Scientist: Which surface does the binder cover? The target is a winged helix-turn-helix domain-containing protein from Aliarcobacter, possibly just one domain of it, and the binder is a nanobody.

Target sequence: MKSKRSKSQKAQIKEWLEDGLEIDFWKAVEYFKCRSLPQRVEELRKEGLKIKTKYEDGTRCATYYLEKEANAK

Starting nanobody: DVQLVESGGGLVQAGGSLGLSCAASGTISRYSLMGWYRQAPGKQREMVATSTRSGVISYADSAKGRFTISRDNAKNTVYLQMNSLKPEDTAVYYCNYMANTGRYGDIDYWGQGTQVTVSS

Backbone model:
């Protein structure tokens, strides 16, 4: 992976999730300046990524993550 | 638990350079983000540069073109090369290790911080 080149927000979020990390609105803004995380997640789901959604206790902010088996069939 | 050992920092003239390093030890996750945040007096802590284990890198706008993050996964160590330093870069720089444990999601660990002071 070439880390020097700027990538689209969607591509960056995809790679973040594929690294096993979780993302919510605040992380998307902080790391990728993305204020449209739900739209990016929907696009990635349409491309076949098995993205799950969870909510932390006491918050309505969605957190997105991949199934750990994304690379295994 | 993860322990972070930071080094680097100090006093430097404007236009100068500094290198920071941070080694993580303990229960190391293959699903981790390492990087640098900074906090100036009276301001909120802000991201400077981060790298995932696979090399997904993010920079704050203020760092682009001047700072370079690199990561040695074998040593669980992250480096920040800071060039063309400006007085507004003066801050305490904190190493961050964020790991996904699978059960509790992402958990943050922080270093003690190292002071970087850039004089004009």
């Amino acid at each position: 992976m070439k880390s020097k080149r700027s990538k689209s927000q969607k591509a960056q979020i995809k790679e973040w999730l594929e690294d096993g990390l979780e993302i919510d609105f605040w992380k998307a803004v902080e790391y990728f300046k993305c204020r449209s995380l739900p739209q990016r997640v929907e696009e990635l789901r349409k491309e076949g990524l098995k993205i799950k959604t969870k909510y932390e206790d006491g918050t309505r902010c969605a957190t997105y993550y991949l199934e750990k088996e994304a690379n295994a069939k | 638990d993860v322990q972070l050992v930071e080094s680097g920092g100090g006093l430097v003239q404007a236009g100068g350079s500094l290198g920071l390093s941070c080694a993580a030890s303990g229960t190391i996750s293959r699903y981790s983000l390492m990087g640098w945040y900074r906090q100036a007096p009276g301001k909120q802590r802000e991201m400077v540069a981060t790298s995932t284990r696979s090399g997904v890198i993010s920079y704050a706008d203020s760092a682009k073109g001047r700072f370079t993050i690199s990561r040695d996964n074998a040593k669980n160590t992250v480096y920040l090369q800071m060039n063309s330093l400006k007085p507004e870069d003066t801050a305490v720089y904190y190493c961050n290790y964020m790991a996904n444990t699978g059960r509790y999601g992402d958990i943050d660990y922080w270093g003690q911080g190292t002071q970087v002071t850039v004089s004009s």

Colleague: It covers a helical patch built around the target's aromatic W16, Y31 and F32, with charged residues such as D19, E22, K27 and E30 nearby. All three CDR loops take part, as does the framework, whose Y37 hydrogen-bonds to target E30 and Y31. Numbering runs sequentially along each chain, not by an antibody scheme. Every structure and outcome here is computed, and none is confirmed by experiment.

Scientist: Each step modifies the best design so far. What does Y31->R/V56->L do to the starting nanobody?

Colleague: The modelled interaction gets stronger, so both are carried forward. In CDR2, V56 touches target E15 and F32, while the longer leucine also reaches Q12 and W16. In CDR1, the binder's Y31 lies against target D19, G20 and K68; arginine packs only on G20 and brings its positive charge near K68. Binder T52 also loses its packing on D19. Leucine's extra reach is the likelier benefit, though the two changes aren't separated.

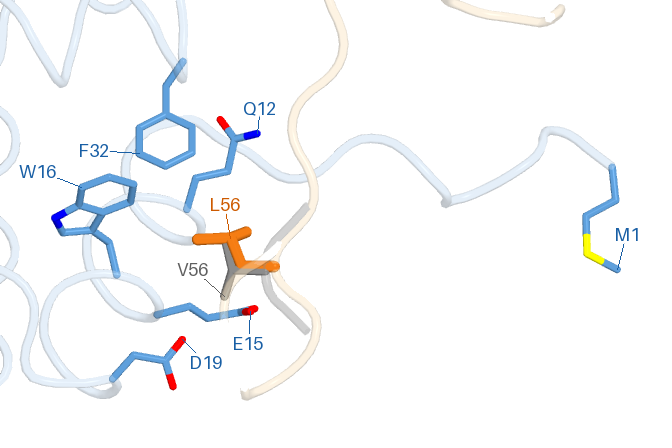
V56->L with target Q12, E15, W16 and F32, showing the old side chain in gray, the new one in orange and target residues in blue. Here and below, any dashes link polar atoms that lie close in one sampled model; a bond that most other predictions lack is treated as absent in the text.

Scientist: What about N100->D in CDR3?

Colleague: It is predicted to impair binding severely. At this stage N100 only grazes target G20, yet with aspartate the nanobody has no reliable placement. The shape hardly changes, so I suspect the negative charge, or the loss of the amide's hydrogen-bond donor, beside the target's acidic D19 and E22.

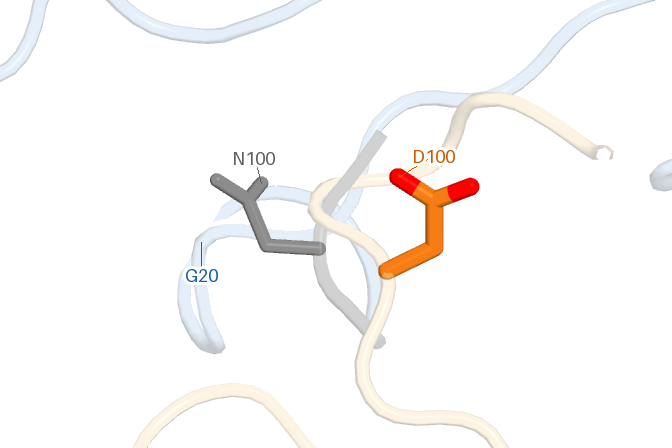
N100->D beside target G20.

Scientist: And S32->G/S58->D/N100->S?

Colleague: The modelled interaction gets much weaker, with no dependable pose. Binder S32 and N100 only brush target L21 and G20, respectively. S58, in CDR2, rests on target Y31 and hydrogen-bonds to its backbone. Aspartate there could put a charge in a poorly solvated spot, but the other substitutions may share the blame.

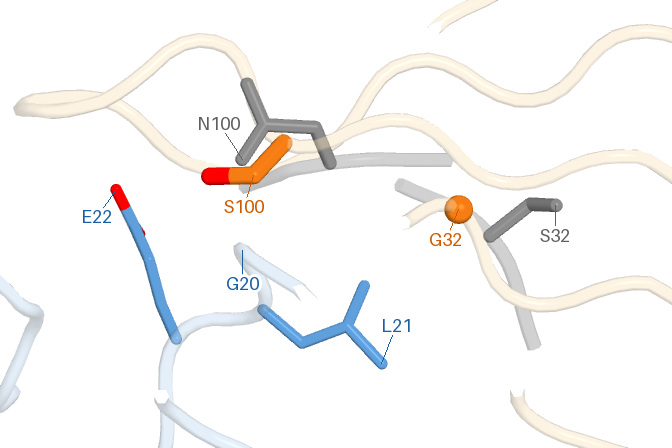
N100->S and S32->G with target G20, L21 and E22.

Scientist: How does L33->P fare in CDR1?

Colleague: A large loss of binding is predicted. L33 sits against target W16 and Y31, a good hydrophobic match, and the proline variant cannot be positioned with confidence. Proline has less reach and restricts the backbone, so it probably disturbs both the packing and the loop.

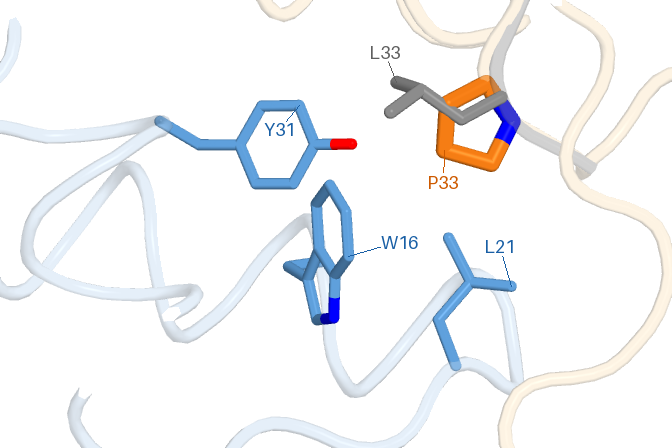
L33->P with target W16, L21 and Y31.

Scientist: Take T50->S/S54->T/S58->Y, all in CDR2.

Colleague: That makes the modelled interaction far weaker and leaves the pose uncertain. Binder T50 and S58 both lie against target Y31, and S54 hydrogen-bonds to target D19. All three replacements keep a hydroxyl, so size and shape may matter: position 50 loses a methyl, 54 gains one and 58 acquires a whole ring.

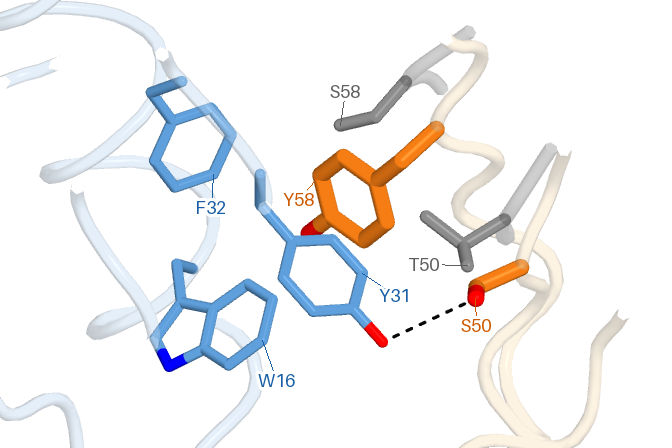
S58->Y and T50->S with target W16, Y31 and F32.

Scientist: What happens with T52->H/L56->I/G102->Y?

Colleague: Predicted binding suffers badly, and no convincing complex emerges. In CDR2, T52 hydrogen-bonds to target D19 and L56 nestles among Q12, E15, W16 and F32. In CDR3, the backbone of G102 bonds to target K54. Histidine may be too bulky to replace the threonine's bond, and isoleucine branches closer to the backbone than leucine, but neither effect is isolated.

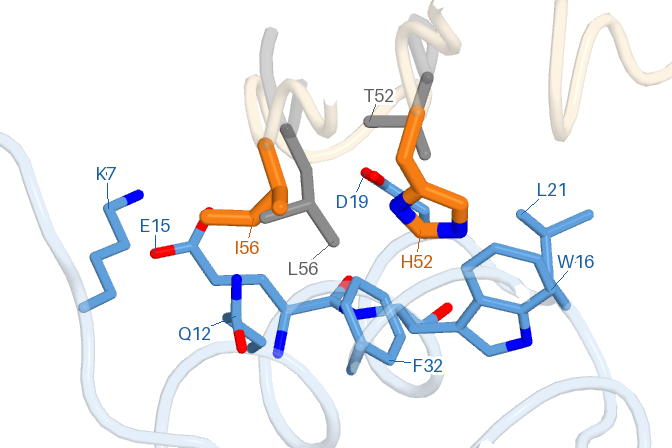
L56->I and T52->H, laid onto the earlier design's pose, with target Q12, E15, W16, D19 and F32.

Scientist: And G102->V alone?

Colleague: This is predicted to improve binding, and it joins the best design so far. The backbone bond to target K54 disappears, and valine makes no lasting contact of its own. Elsewhere, binder T52 regains its packing on target D19, while binder D106 comes near the like-charged target E22. Those contacts don't clearly explain the gain; perhaps valine limits the flexibility of CDR3.

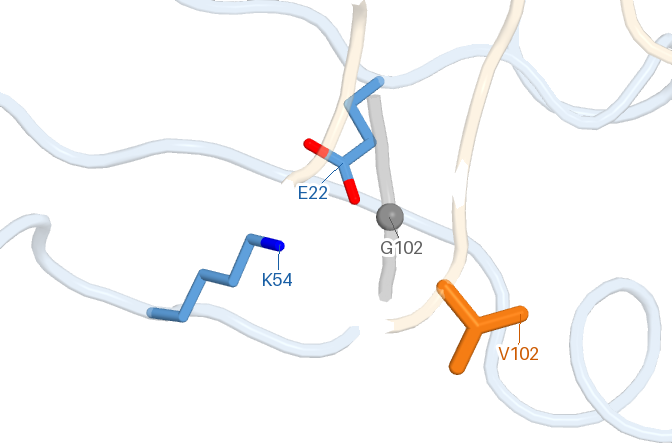
G102->V with target E22 and K54.

Scientist: What comes of T52->R/S58->T/N100->V?

Colleague: The modelled interaction weakens sharply, and the nanobody's position becomes unclear. Three hydrogen-bonding residues change at once: T52 bonds to target D19, S58 to the backbone of target Y31, and N100, which now lies against target L21 and E22, to E22. Arginine complements D19 in charge but may be too long here, and valine's side chain cannot hydrogen-bond.

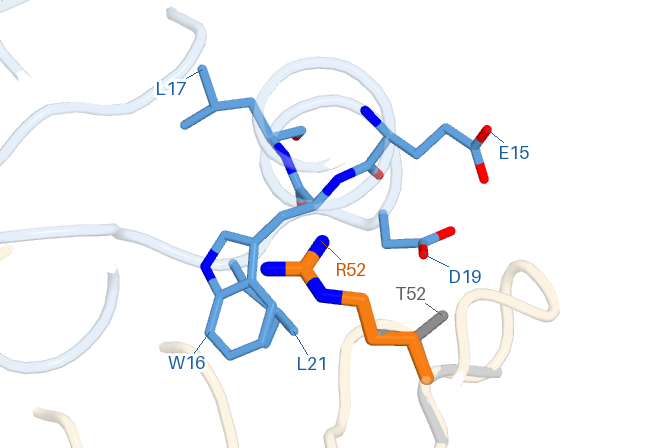
T52->R, laid onto the earlier design's pose, with target E15, W16, D19 and L21.

Scientist: How about S58->I/Y59->F/G105->N?

Colleague: Binding is predicted to be much poorer. Isoleucine packs against target W16, Y31 and F32 but gives up serine's bond to the Y31 backbone. Positions 59 in CDR2 and 105 in CDR3 lose their faint contacts, with target K33 and with E22 and K54, respectively. The nanobody shifts: its R31 gains a salt bridge to target E22, and R31 and N100 gain bonds to the target's backbone, while its L56 leaves Q12 and its M98 leaves W16. The new contacts apparently don't make up for the original seating.

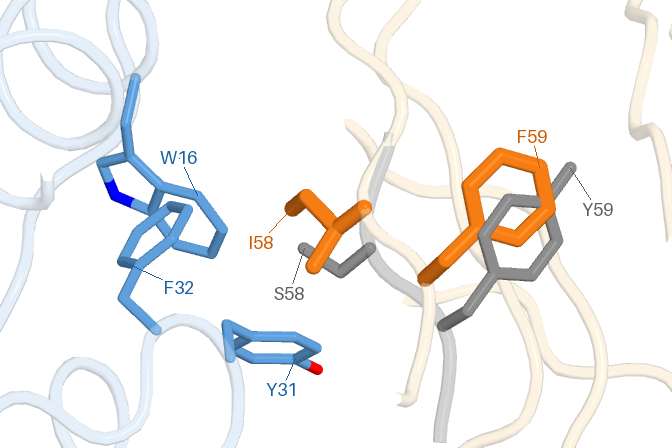
S58->I and Y59->F with target W16, Y31 and F32.

Scientist: What does T50->H/S54->N do?

Colleague: It greatly weakens the modelled interaction, leaving no trustworthy pose. Histidine may crowd target Y31, where T50 packs, and asparagine may be too long to reproduce the hydrogen bond from S54 to target D19. Either could be responsible.

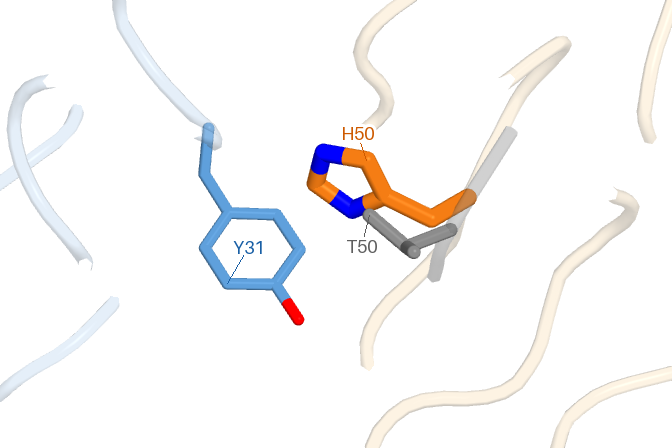
T50->H beside target Y31.

Scientist: And S54->D/D106->N?

Colleague: The pair is predicted to impair binding heavily, and the complex is no longer well defined. Aspartate at 54 puts a negative charge where serine bonds to the acidic target D19. In CDR3, neutralizing D106 would ease repulsion from target E22 but sacrifice a salt bridge to target K27. Both are plausible costs.

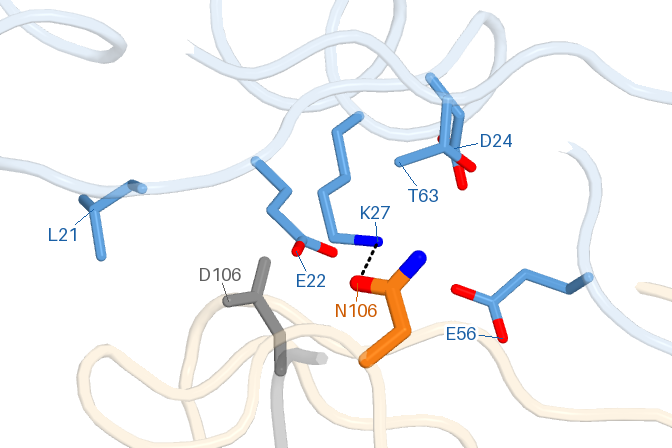
D106->N with target L21, E22, D24 and K27.

Scientist: What about I28->S/R31->Y/L56->V, which restores two starting residues?

Colleague: The modelled interaction gets weaker. Position 28 in CDR1 has no steady contact either way. Tyrosine at binder position 31 adds packing on target K68 to that on G20, and binder N100 gains a bond to K68. Valine, however, keeps only target E15 and F32, losing Q12 and W16. That fits the idea that leucine's reach matters, without proving it.

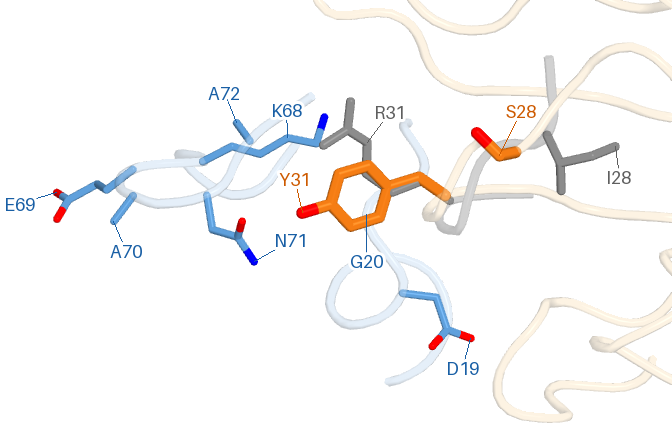
R31->Y and I28->S with target D19, G20 and K68.

Scientist: Now R31->P/T52->V/N100->M?

Colleague: Predicted binding falls steeply, with no credible placement. Valine resembles T52 in shape but lacks the hydroxyl for bonding to target D19, and methionine lacks the amide with which N100 meets target E22. Proline may also bend CDR1 where R31 rests on target G20. I can't apportion the damage.

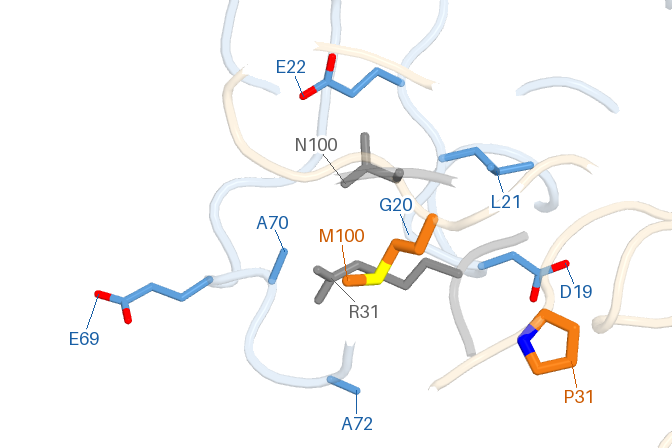
N100->M and R31->P with target D19, G20, L21 and E22.

Scientist: What does S32->N do in CDR1?

Colleague: The modelled interaction is essentially unchanged, so the best design so far keeps its serine. Both side chains just skim target L21, which probably leaves little to gain or lose.

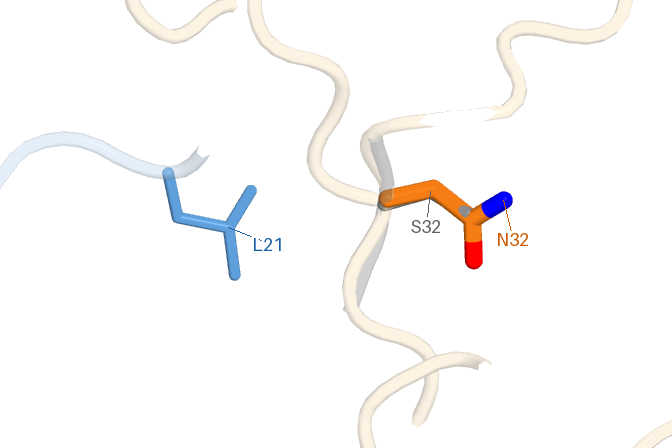
S32->N beside target L21.

Scientist: And in the combination S32->N/A99->Q/R103->P?

Colleague: Together they are predicted to improve binding, and all three are kept. N32 still only skims target L21, and CDR3 positions 99 and 103 make no steady contact before or after. The gains appear among their neighbours: binder R31 and N100 pack on target K68, and the backbone of binder V102 bonds to target N71. Since S32->N alone is neutral, the CDR3 changes probably contribute, perhaps by shaping the loop toward the target's C-terminal tail.

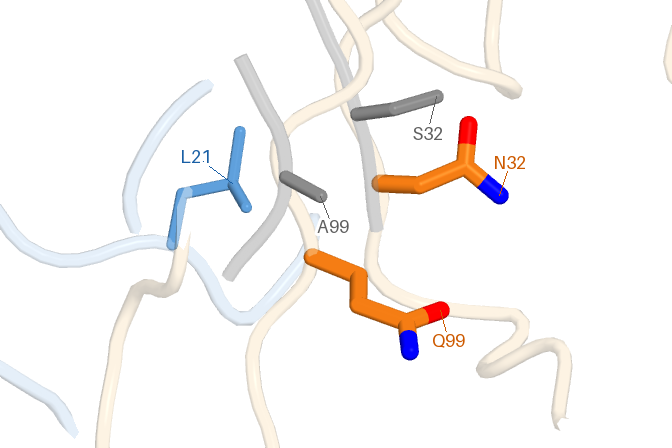
S32->N and A99->Q with target L21.

Scientist: How does R31->L/T52->H/N100->I turn out?

Colleague: The modelled interaction becomes far weaker, and the pose is unresolved. Binder R31 and N100 both pack on target G20 and K68, with N100 also bonding to E22, and purely hydrophobic replacements may suit that polar edge poorly. Histidine again displaces the threonine that bonds to target D19, so the cause remains ambiguous.

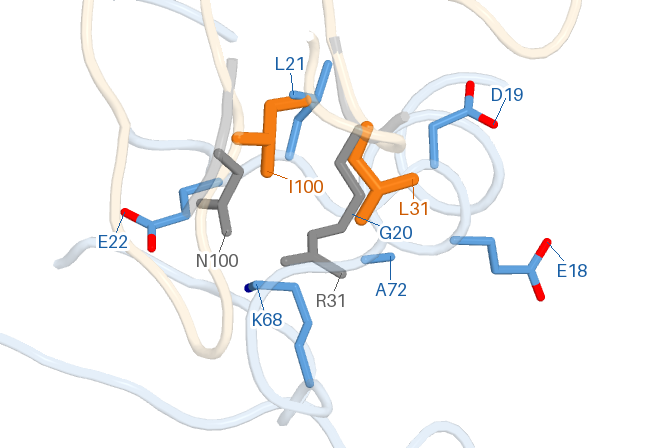
R31->L and N100->I, laid onto the earlier design's pose, with target D19, G20, E22 and K68.

Scientist: What about L33->F?

Colleague: It is predicted to impair binding, though less than proline does. Phenylalanine still packs on target W16 and Y31. However, binder T52 trades its packing on target D19 for W16, and binder V102 loses its backbone bond to target N71. The larger ring seems to nudge its surroundings out of place, so leucine stays.

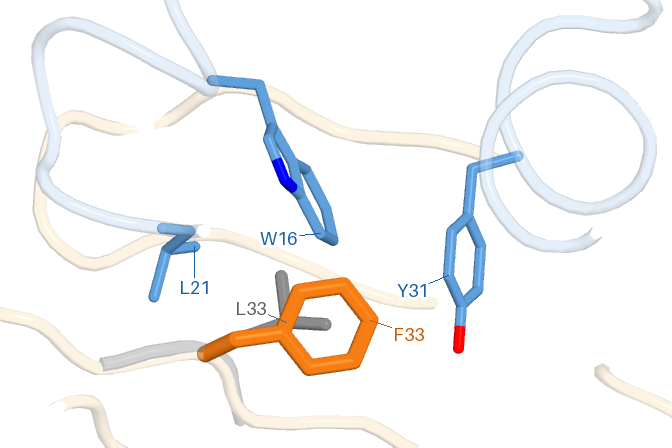
L33->F with target W16, L21 and Y31.

Scientist: Which design comes out best overall?

Colleague: The one carrying Y31->R/S32->N/V56->L/A99->Q/G102->V/R103->P. Its modelled interaction is much stronger than that of the starting nanobody, and its interface is predicted with confidence.

Final nanobody: DVQLVESGGGLVQAGGSLGLSCAASGTISRRNLMGWYRQAPGKQREMVATSTRSGLISYADSAKGRFTISRDNAKNTVYLQMNSLKPEDTAVYYCNYMQNTVPYGDIDYWGQGTQVTVSS

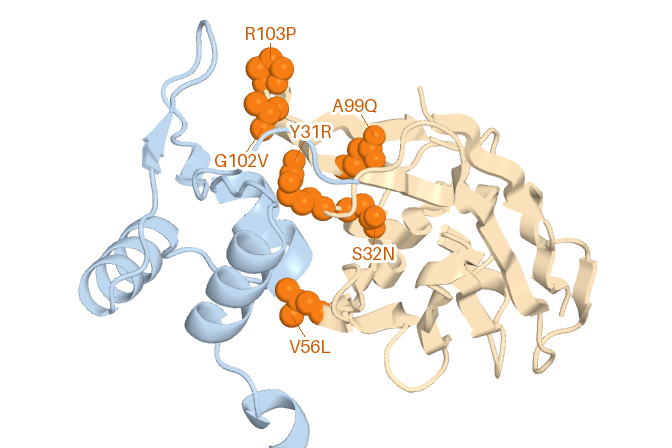
The whole final complex, with the target in pale blue, the binder in pale orange and side chains that differ from the start as orange spheres.

Scientist: So what does this target want from a binder?

Colleague: The predictions favor well-fitted hydrophobic side chains on its aromatic patch: binder L33 against target W16 and Y31, L56 reaching W16 and F32, and M98 on W16 and L21. The framework's Y37 and M47 also meet target E30 and Y31, though neither is varied.

Around that core, they favor small hydroxyl-bearing residues, with binder T52 and S54 bonding to target D19, and T50 and S58 against target Y31. A neutral amide at binder position 100 suits target E22, while binder D106 and D61 pair with target K27 and K33. Most of these preferences rest on combined substitutions or on contacts alone, so they are tentative. Changes at CDR3 positions with little direct contact can also help, possibly through loop shape.

The predictions argue against proline or phenylalanine at binder position 33 and aspartate at 100. Less firmly, they discourage enlarging the small CDR2 residues, putting acid beside target D19, or trading the polar contacts for hydrophobic bulk.